Target, an acyltransferase from Nocardioides anomalus (possibly a single domain of it): MHAAWRFAERAGEVVPGSPLADRFGSFGPGSCIGFPPATLLNVHAVHLGRDVLVGRQATLAAGYGEGDHRLGDRALVLGDGCVLGAGTTITAHERIELGAHVYAGQGVFITDASHGYQDPDTPIGRQFGRHEPVVVGAGTWLGHGAVVLPGARIGRNVVVAAGAVVRGTVPDHAVVAGNPARVVRRLEPGLGWVSQGGDVRPLAPFADPV

Starting design, a 75-residue minibinder: MTPEEYIEQFDEEAEEMREIFEEAKNGSQADKNFAQRKFRLFALFVKSVLFEVGKEDEETAEKYLRKFKEIKALQ

This is the structural model for those sequences.
């Protein structure tokens, strides 16, 4: 990597007190959006808590275009300590909420909107669909390239495996994988992480390996 | 991504991270803060590497954990 590229990255970061950060609905202390972003749209409806870190090439987009009159003031809320890997895309139209310390790997996609298809004579891309709020519970890790679809309610301390496509409800302390994502392990208190086949991985020593 | 693709990307990002830490050694506090933010993002990616590679090959995942610790020691 060239030092000139890194100088531009550092100089272009969005930090508290910068002009772009001031356009956000909230931009908490210690938070940073890496440079360059892919898309920052209607950020008055985007709220970052404290110590949120967003990697480069991220999309934090609210609504369907600049000045979307249907957009509420809190379409996208990132809790304290969230970390979003490079290239993560969140497109919020009604409400997407990430709890505290949600980690999203690189290239994660989260949306609360789809296109409608009720009119057979209109291209699907020109039809509006429902907005179905998305909630991701605190401490959840969304693996590399995971997809979170409208209406998903993901619990606390969930692991979403790389490339998993999540819709619907995921209970607290689950590991889910696949498309559509299914629970492959659950935490059993006092025992450990139990697979659907009954295999147990005991609780590890307290330290996170990374 | 395949385990091989995770490993290739790890090697690329690890080399970038070494360069960033080297530049921060003689840099301003802003340079050091930038290095720490980049390291947090690298560490998050490494969680993906260890988790996904470790499903199939625990020895390789342990090898890459050791490589990560070498990078961590540069901070």
């Amino acid at each position: 990597m060239h030092a000139a590229w890194r100088f531009a990255e550092r100089a272009g970061e969005v930090v508290p007190g910068s002009p772009l950060a001031d356009r956000f609905g909230s931009f908490g202390p210690g938070s940073c959006i890496g440079f360059p972003p892919a898309t920052l749209l209607n950020v008055h409806a985007v709220h970052l808590g404290r110590d949120v870190l967003v990697g480069r090439q991220a999309t934090l987009a609210a609504g369907y275009g600049e000045g979307d009159h249907r957009l509420g003031d809190r379409a996208l809320v990132l809790g304290d300590g969230c970390v979003l890997g490079a290239g993560t895309t969140i497109t919020a139209h009604e409400r997407i909420e990430l709890g505290a310390h949600v980690y999203a790997g690189q290239g994660v996609f989260i949306t609360d909107a789809s296109h409608g298809y009720q009119d057979p004579d209109t291209p699907i891309g020109r039809q509006f669909g429902r907005h179905e709020p998305v909630v991701v519970g605190a401490g959840t890790w969304l693996g590399h390239g995971a997809v979170v679809l409208p209406g998903a309610r993901i619990g606390r301390n969930v692991v979403v495996a790389a490339g998993a496509v999540v819709r619907g409800t995921v209970p607290d302390h689950a590991v889910v994988a696949g498309n559509p994502a299914r629970v492959v392990r659950r935490l059993e208190p006092g025992l450990g992480w139990v697979s659907q086949g009954g295999d147990v991985r005991p609780l590890a020593p307290f330290a996170d390996p990374v | 991504m395949t385990p091989e693709e995770y490993i290739e990307q790890f090697d690329e990002e690890a080399e970038e991270m070494r360069e960033i830490f080297e530049e921060a050694k003689n840099g301003s506090q802003a340079d050091k803060n930038f290095a720490q933010r980049k390291f947090r993002l690298f560490a998050l990616f490494v969680k993906s590497v260890l988790f996904e590679v470790g499903k199939e090959d625990e020895e390789t995942a342990e090898k890459y954990l050791r490589k990560f610790k070498e990078i961590k020691a540069l901070q």

At one end of the site, the target presents a charged patch of Arg6, Glu9, Arg10 and Glu13. A largely nonpolar stretch through Leu53, Val83 and Tyr103 leads to Trp141, His144 and Ala162. The binder lays its second helix along this surface, while its first reaches target Arg6, Gln106 and His144. All structures here, and every gain, loss or tie, are computed estimates rather than measurements.

## Mutant 1

The edits are Phe34 to Tyr and Ala43 to Asp. Phe34 lies against target Arg6, Glu9, Arg10 and Glu13, while Ala43 grazes target Val210.

The mutant is a poorer predicted binder than the starting design, which remains the incumbent. Tyr34 hydrogen-bonds to target Glu9 but leaves Arg6, and Asp43 finds no steady partner. Binder Arg40 gains a backbone hydrogen bond, but binder Lys47 loses its salt bridge to target Asp208. The new bonds apparently fail to repay the losses.

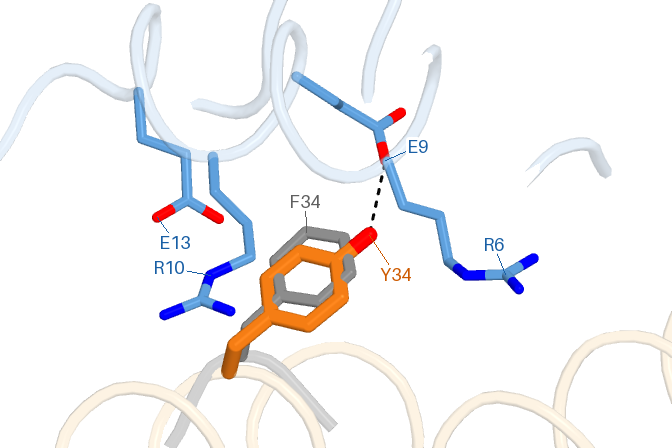
Phe34 to Tyr, with the old side chain gray, the new one orange, and target Arg6, Glu9, Arg10 and Glu13 blue. Here and below, any dashes link polar atoms that lie close in one sampled model; the text follows the consensus of the predictions, so the two can differ.

## Mutant 2

Glu16 to Ile removes a negative charge near target Glu9. Arg37 to Ile replaces a residue that pairs with target Glu13 and rests on Cys32 and Leu53.

Predicted binding is far poorer, and no reliable pose emerges. Losing the Arg37 salt bridge may outweigh any relief of repulsion at position 16.

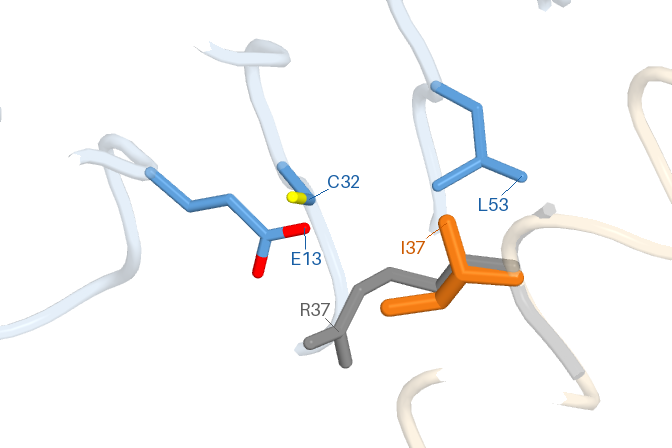
Arg37 to Ile, beside target Glu13, Cys32 and Leu53.

## Mutant 3

Ala30 to Ile and Lys55 to Leu alter second-helix residues that only brush target Arg10 and Ala161, respectively.

As a predicted binder, this mutant is about level with the incumbent, which stays. Neither new side chain makes a lasting contact, so these positions probably lie too far out for hydrophobic bulk to help.

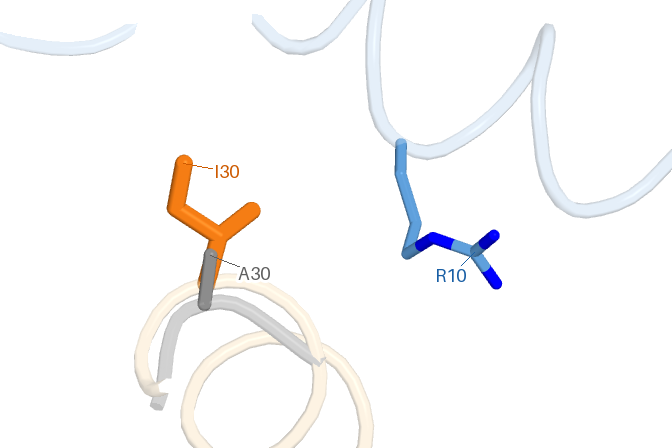
Ala30 to Ile, near target Arg10.

## Mutant 4

The first helix receives Tyr6 to Asn and Glu13 to Lys. Binder Tyr6 rests on target His144, and binder Glu13 hydrogen-bonds to target Gln106.

The result is a much poorer predicted binder. Asn6 has no steady contact, and Lys13 hardly reaches Gln106. Binder Gln9 also loses its bond to Gln106, and binder Glu52 its packing on target Ala162. Removing a ring and a hydrogen-bond acceptor together likely loosens this helix's hold.

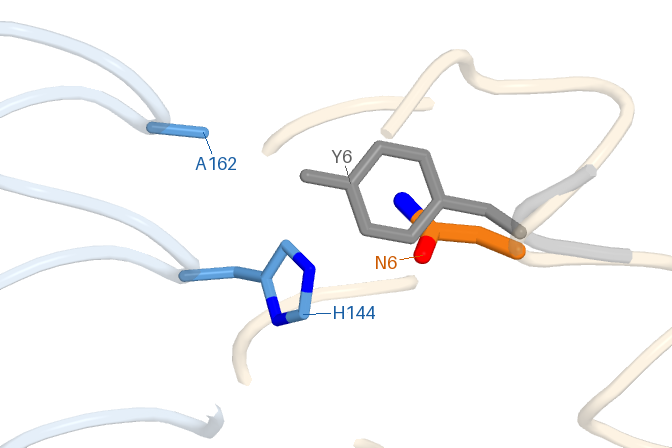
Tyr6 to Asn, with target His144 and Ala162.

## Mutant 5

Ala30 to Ile returns, with Phe34 to His, Arg37 to Thr and Leu44 to Phe. Ala30 skims target Arg10, Phe34 and Arg37 engage the charged patch, and Leu44 sits on target Val83 and Tyr103.

This is a far poorer predicted binder, with no dependable placement. Ile30 was tolerated in mutant 3, so suspicion falls on the other edits, which all disturb established contacts.

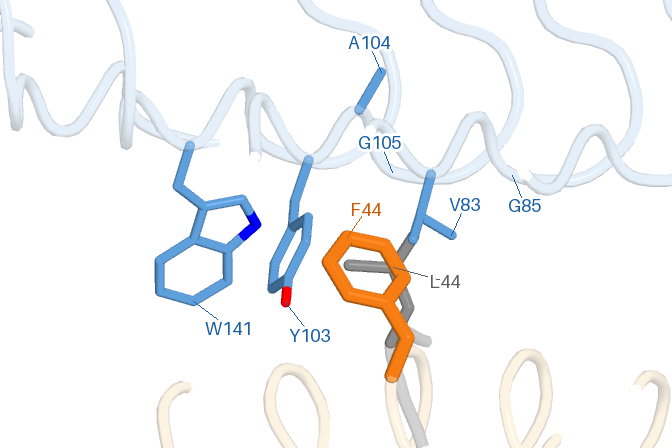
Leu44 to Phe, among target Val83, Gly85, Tyr103, Ala104, Gly105 and Trp141.

## Mutant 6

The edits are Tyr6 to Asp, Phe34 to Leu, Lys38 to Met and Arg40 to Asp. The two rings cover target His144 and the charged patch. Lys38 pairs with target Glu9, close to the like-charged Arg56, and Arg40 leans on target Leu53.

The mutant is a much poorer predicted binder and cannot be placed confidently. Two rings and a salt bridge go at once, so the cause cannot be narrowed down.

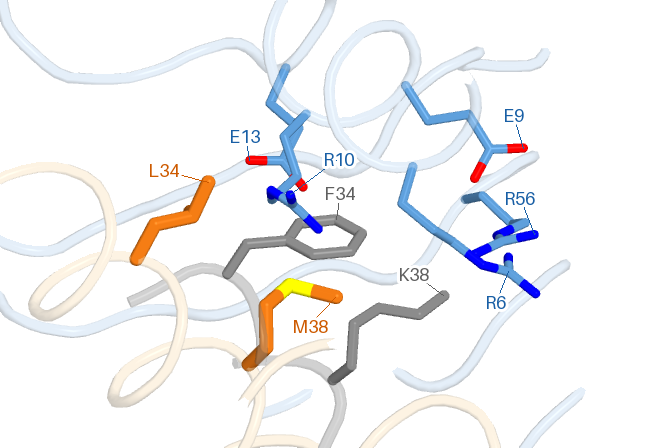
Phe34 to Leu and Lys38 to Met, facing target Arg6, Glu9, Arg10, Glu13 and Arg56.

## Mutant 7

This mutant combines Ile20 to Val, Phe34 to Gln, Arg37 to Glu and Lys55 to Gln. Ile20 touches target Arg6, Phe34 spans the charged patch, Arg37 pairs with target Glu13, and Lys55 grazes target Ala161.

It is a far poorer predicted binder. Glu37 still touches Cys32 and Leu53 but now sets a negative charge beside target Glu13, a plausible penalty. Gln34 bonds to the Arg6 backbone yet packs only against Arg10. Val20 and Gln55 make just glancing contacts.

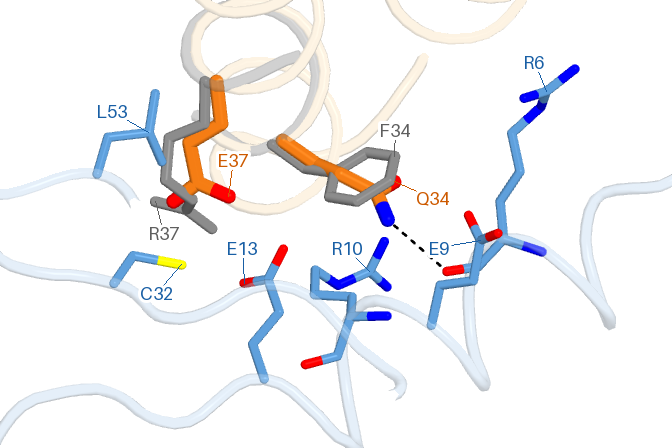
Phe34 to Gln and Arg37 to Glu, with target Arg6, Glu9, Arg10, Glu13, Cys32 and Leu53.

## Mutant 8

The second helix takes Arg40 to Lys, Ala43 to Gly and Lys47 to Met. Arg40 rests on target Leu53, and Ala43 brushes Val210. Lys47 touches target Trp141 and Val210 and forms a salt bridge with Asp208.

A better predicted binder results, and all three edits carry forward in the new incumbent. Met47 gives up the salt bridge and lies against target Tyr103 and Trp141. Lys40 adds target Val83, Gly43 has no steady contact, and binder Leu44 now reaches target Gly105. Flexible, nonpolar methionine suits aromatic neighbors, and the helix may sit more snugly, though no edit is tested alone.

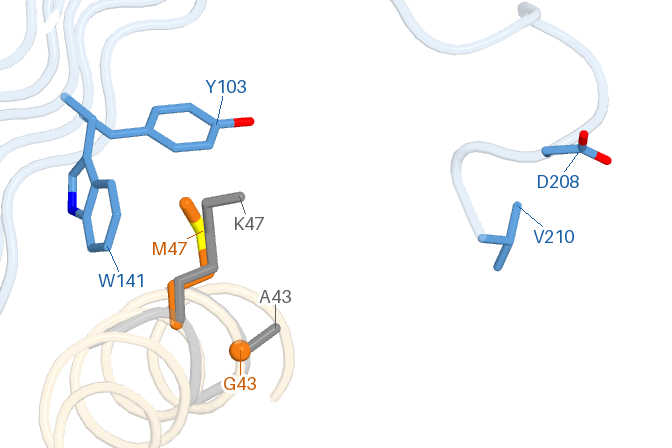
Lys47 to Met and Ala43 to Gly, with target Tyr103, Trp141, Asp208 and Val210.

## Mutant 9

Next come Leu44 to Lys and Met47 to Tyr. Leu44 covers target Val83, Tyr103 and Gly105, while Met47 meets Tyr103 and Trp141.

Against the incumbent, this is a much poorer predicted binder. Lys44 keeps only Tyr103, adding a hydrogen bond through backbone, and Tyr47 trades Tyr103 for target Pro209. Binder Glu52 loses its bond to the Ala162 backbone. A charge and a rigid ring probably fit this nonpolar stretch badly.

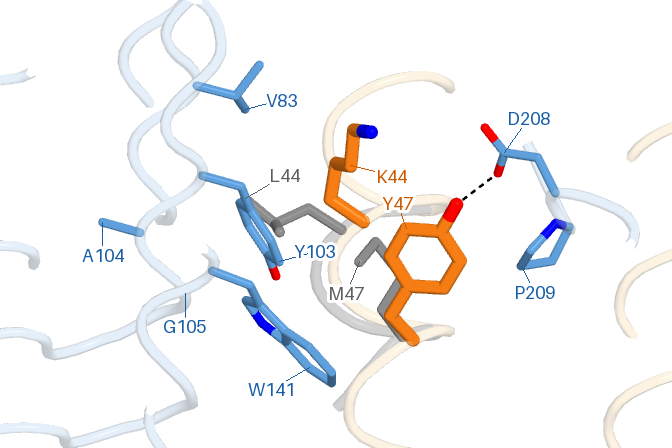
Leu44 to Lys and Met47 to Tyr, with target Val83, Tyr103, Ala104, Gly105, Trp141, Asp208 and Pro209.

## Mutant 10

The edits are Tyr6 to Trp, Glu15 to Ala, Asp31 to Gln and Ser48 to Asp. Tyr6 sits on target His144, and Glu15 has no regular partner. Asp31 forms a salt bridge with target Arg10, while Ser48 only skims Trp141 and His144.

This mutant is a better predicted binder and becomes the incumbent, with all four edits. Trp6 spans target His144 and Ala162. Asp48 fits against Trp141, Gly143 and His144 and hydrogen-bonds to the His144 backbone. Gln31 still touches Arg10 without the salt bridge, and Ala15 stays unengaged. Fuller contact around His144 is the likeliest source of the gain.

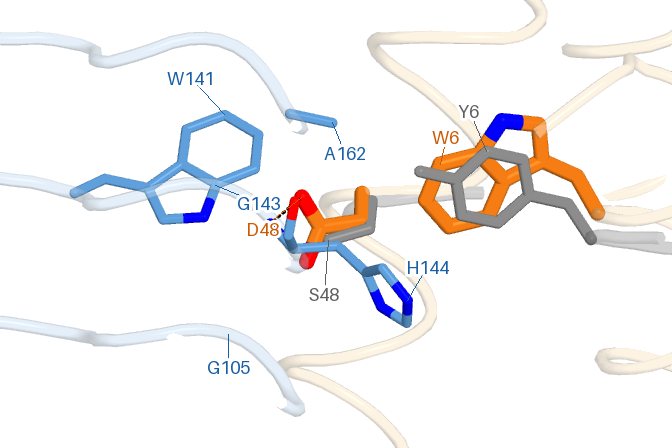
Ser48 to Asp and Tyr6 to Trp, with target Gly105, Trp141, Gly143, His144 and Ala162.

## Mutant 11

Glu13 to Lys and Phe34 to Leu recur, joined by Phe68 to Met in the third helix. The original residues contact target Gln106, the charged patch and Val210, respectively.

The mutant is a far poorer predicted binder, lacking a trustworthy pose. The first two edits also appeared in earlier losses, which makes them suspects without isolating either.

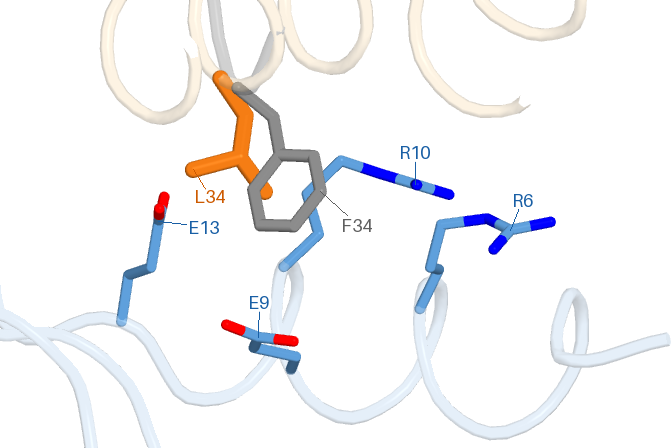
Phe34 to Leu, overlaid on the earlier design's pose, with target Arg6, Glu9, Arg10 and Glu13.

## Mutant 12

Phe39 to Leu falls in the second helix and Leu65 to Lys in the third. In the incumbent, neither residue touches the target consistently.

The pair yields a better predicted binder, and both edits pass into the new incumbent. Leu39 still has no steady contact, and Lys65 only grazes target Pro209, so the contacts do not explain the gain.

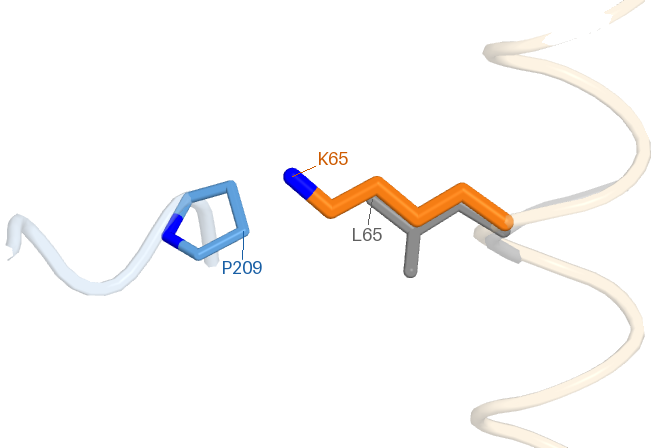
Leu65 to Lys, near target Pro209.

## Mutant 13

The edits are Glu23 to Asp, Leu41 to Asn, Phe51 to Tyr and Lys69 to Ile. Glu23 touches target Ala3 and pairs with Arg6. Leu41 rests on target Leu53 and Gly55, and Phe51 on Trp141, Val159 and Ala161. Lys69 has no steady partner.

Predicted binding is much poorer, and the pose is unreliable. Polar groups at positions 41 and 51 may clash with their nonpolar surroundings, and the shorter Asp23 may struggle to reach Arg6.

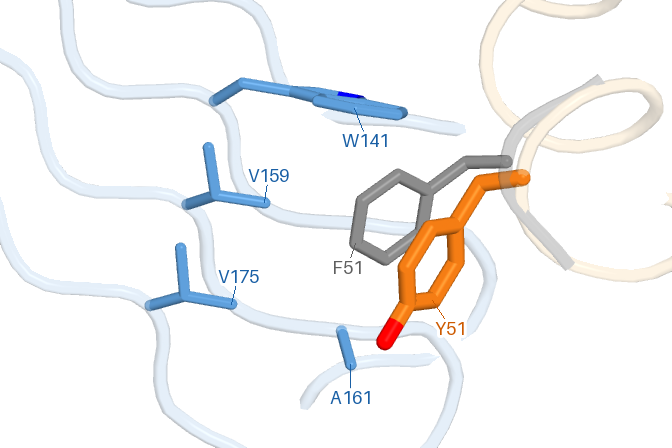
Phe51 to Tyr, overlaid on the earlier design's pose, with target Trp141, Val159, Ala161 and Val175.

## Mutant 14

Phe34 to Tyr is now paired with Asp48 to Val. Phe34 covers the charged patch, while Asp48 lies against target Trp141, Gly143 and His144 and bonds to the His144 backbone.

This is a far poorer predicted binder. Tyr34 keeps the ring's contacts and adds a bond to Glu9, but Val48 retains only Trp141. Binder Met1, Trp6 and Glu13 lose contact with target His144, Ala162 and Gln106, respectively. Valine's side chain cannot hydrogen-bond, so position 48 is the likelier cause, although Tyr34 also featured in mutant 1.

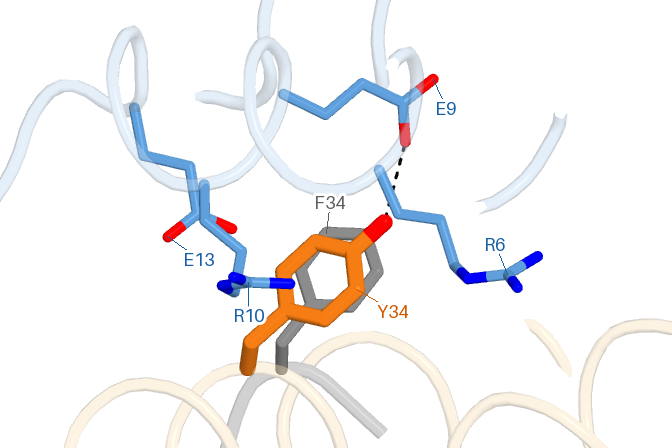
Phe34 to Tyr, against target Arg6, Glu9, Arg10 and Glu13.

## Mutant 15

The edits are Ala30 to Ser, Phe34 to Gln, Leu44 to Phe and Phe51 to Pro. Ala30 brushes target Arg10, and Phe34 spans the charged patch. Leu44 meets target Val83, Tyr103 and Gly105, and Phe51 meets Trp141, Val159 and Ala161.

The mutant is a much poorer predicted binder than the incumbent. Ser30 and Gln34 reach only Arg10, Phe44 exchanges Gly105 for Trp141, and Pro51 makes no lasting contact. Binder Asp48 gains a bond to Trp141, but the first-helix contacts lost in mutant 14 disappear again. Two aromatic anchors are gone, and proline may also distort the helix.

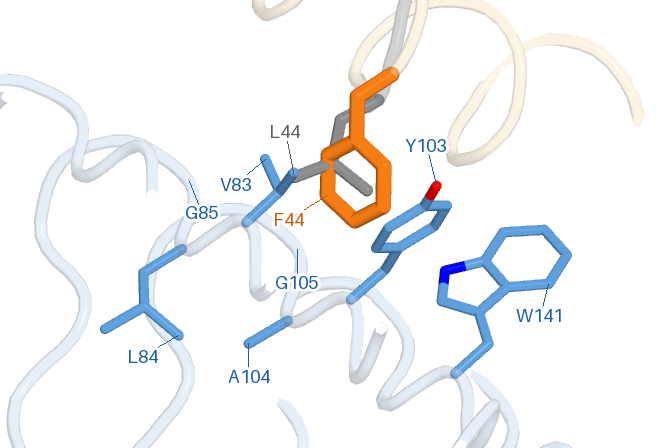
Leu44 to Phe, with target Val83, Leu84, Gly85, Tyr103, Ala104, Gly105 and Trp141.

## What the target wants

The best design is mutant 12, which also carries the edits of mutants 8 and 10. It is a far better predicted binder than the starting design, with a confidently modelled interface.

Final sequence: MTPEEWIEQFDEEAAEMREIFEEAKNGSQAQKNFAQRKLKLFGLFVMDVLFEVGKEDEETAEKYKRKFKEIKALQ

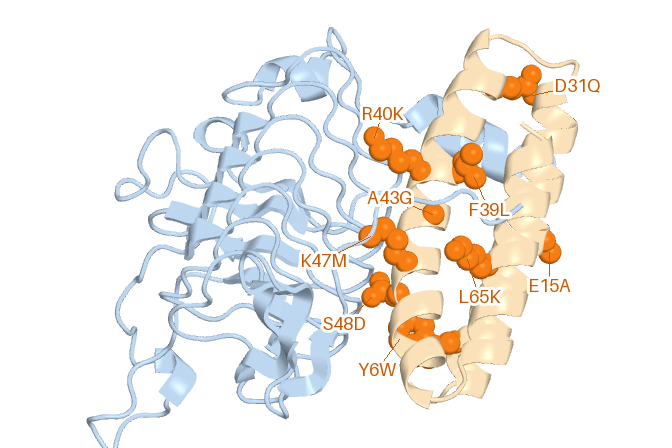
The final complex, with the target pale blue, the binder pale orange and the side chains that differ from the start as orange spheres.

The predictions favor a second helix that matches each zone of the site, though they judge edits only in groups. At the charged patch they favor binder Phe34, with positive Arg37 and Lys38 opposite target Glu13 and Glu9, and first-helix glutamates 19 and 23 opposite Arg6. The nonpolar stretch suits binder Leu41, Leu44, Met47 and Phe51, flanked by Lys40. Around target His144, they favor a large ring at binder position 6 and a short hydrogen-bond acceptor, Asp, at 48. Binder Gln9 and Glu13 hold target Gln106, and binder Glu52 bonds to the Ala162 backbone.

The predictions argue against replacing binder Phe34, removing the positive charge at 37, putting Lys at 13 or stripping the ring from 6. They also disfavor polar or bulkier residues at 41, 44 and 51, proline at 51 and valine at 48. Added hydrophobic bulk at 30 and 55 brings no predicted gain.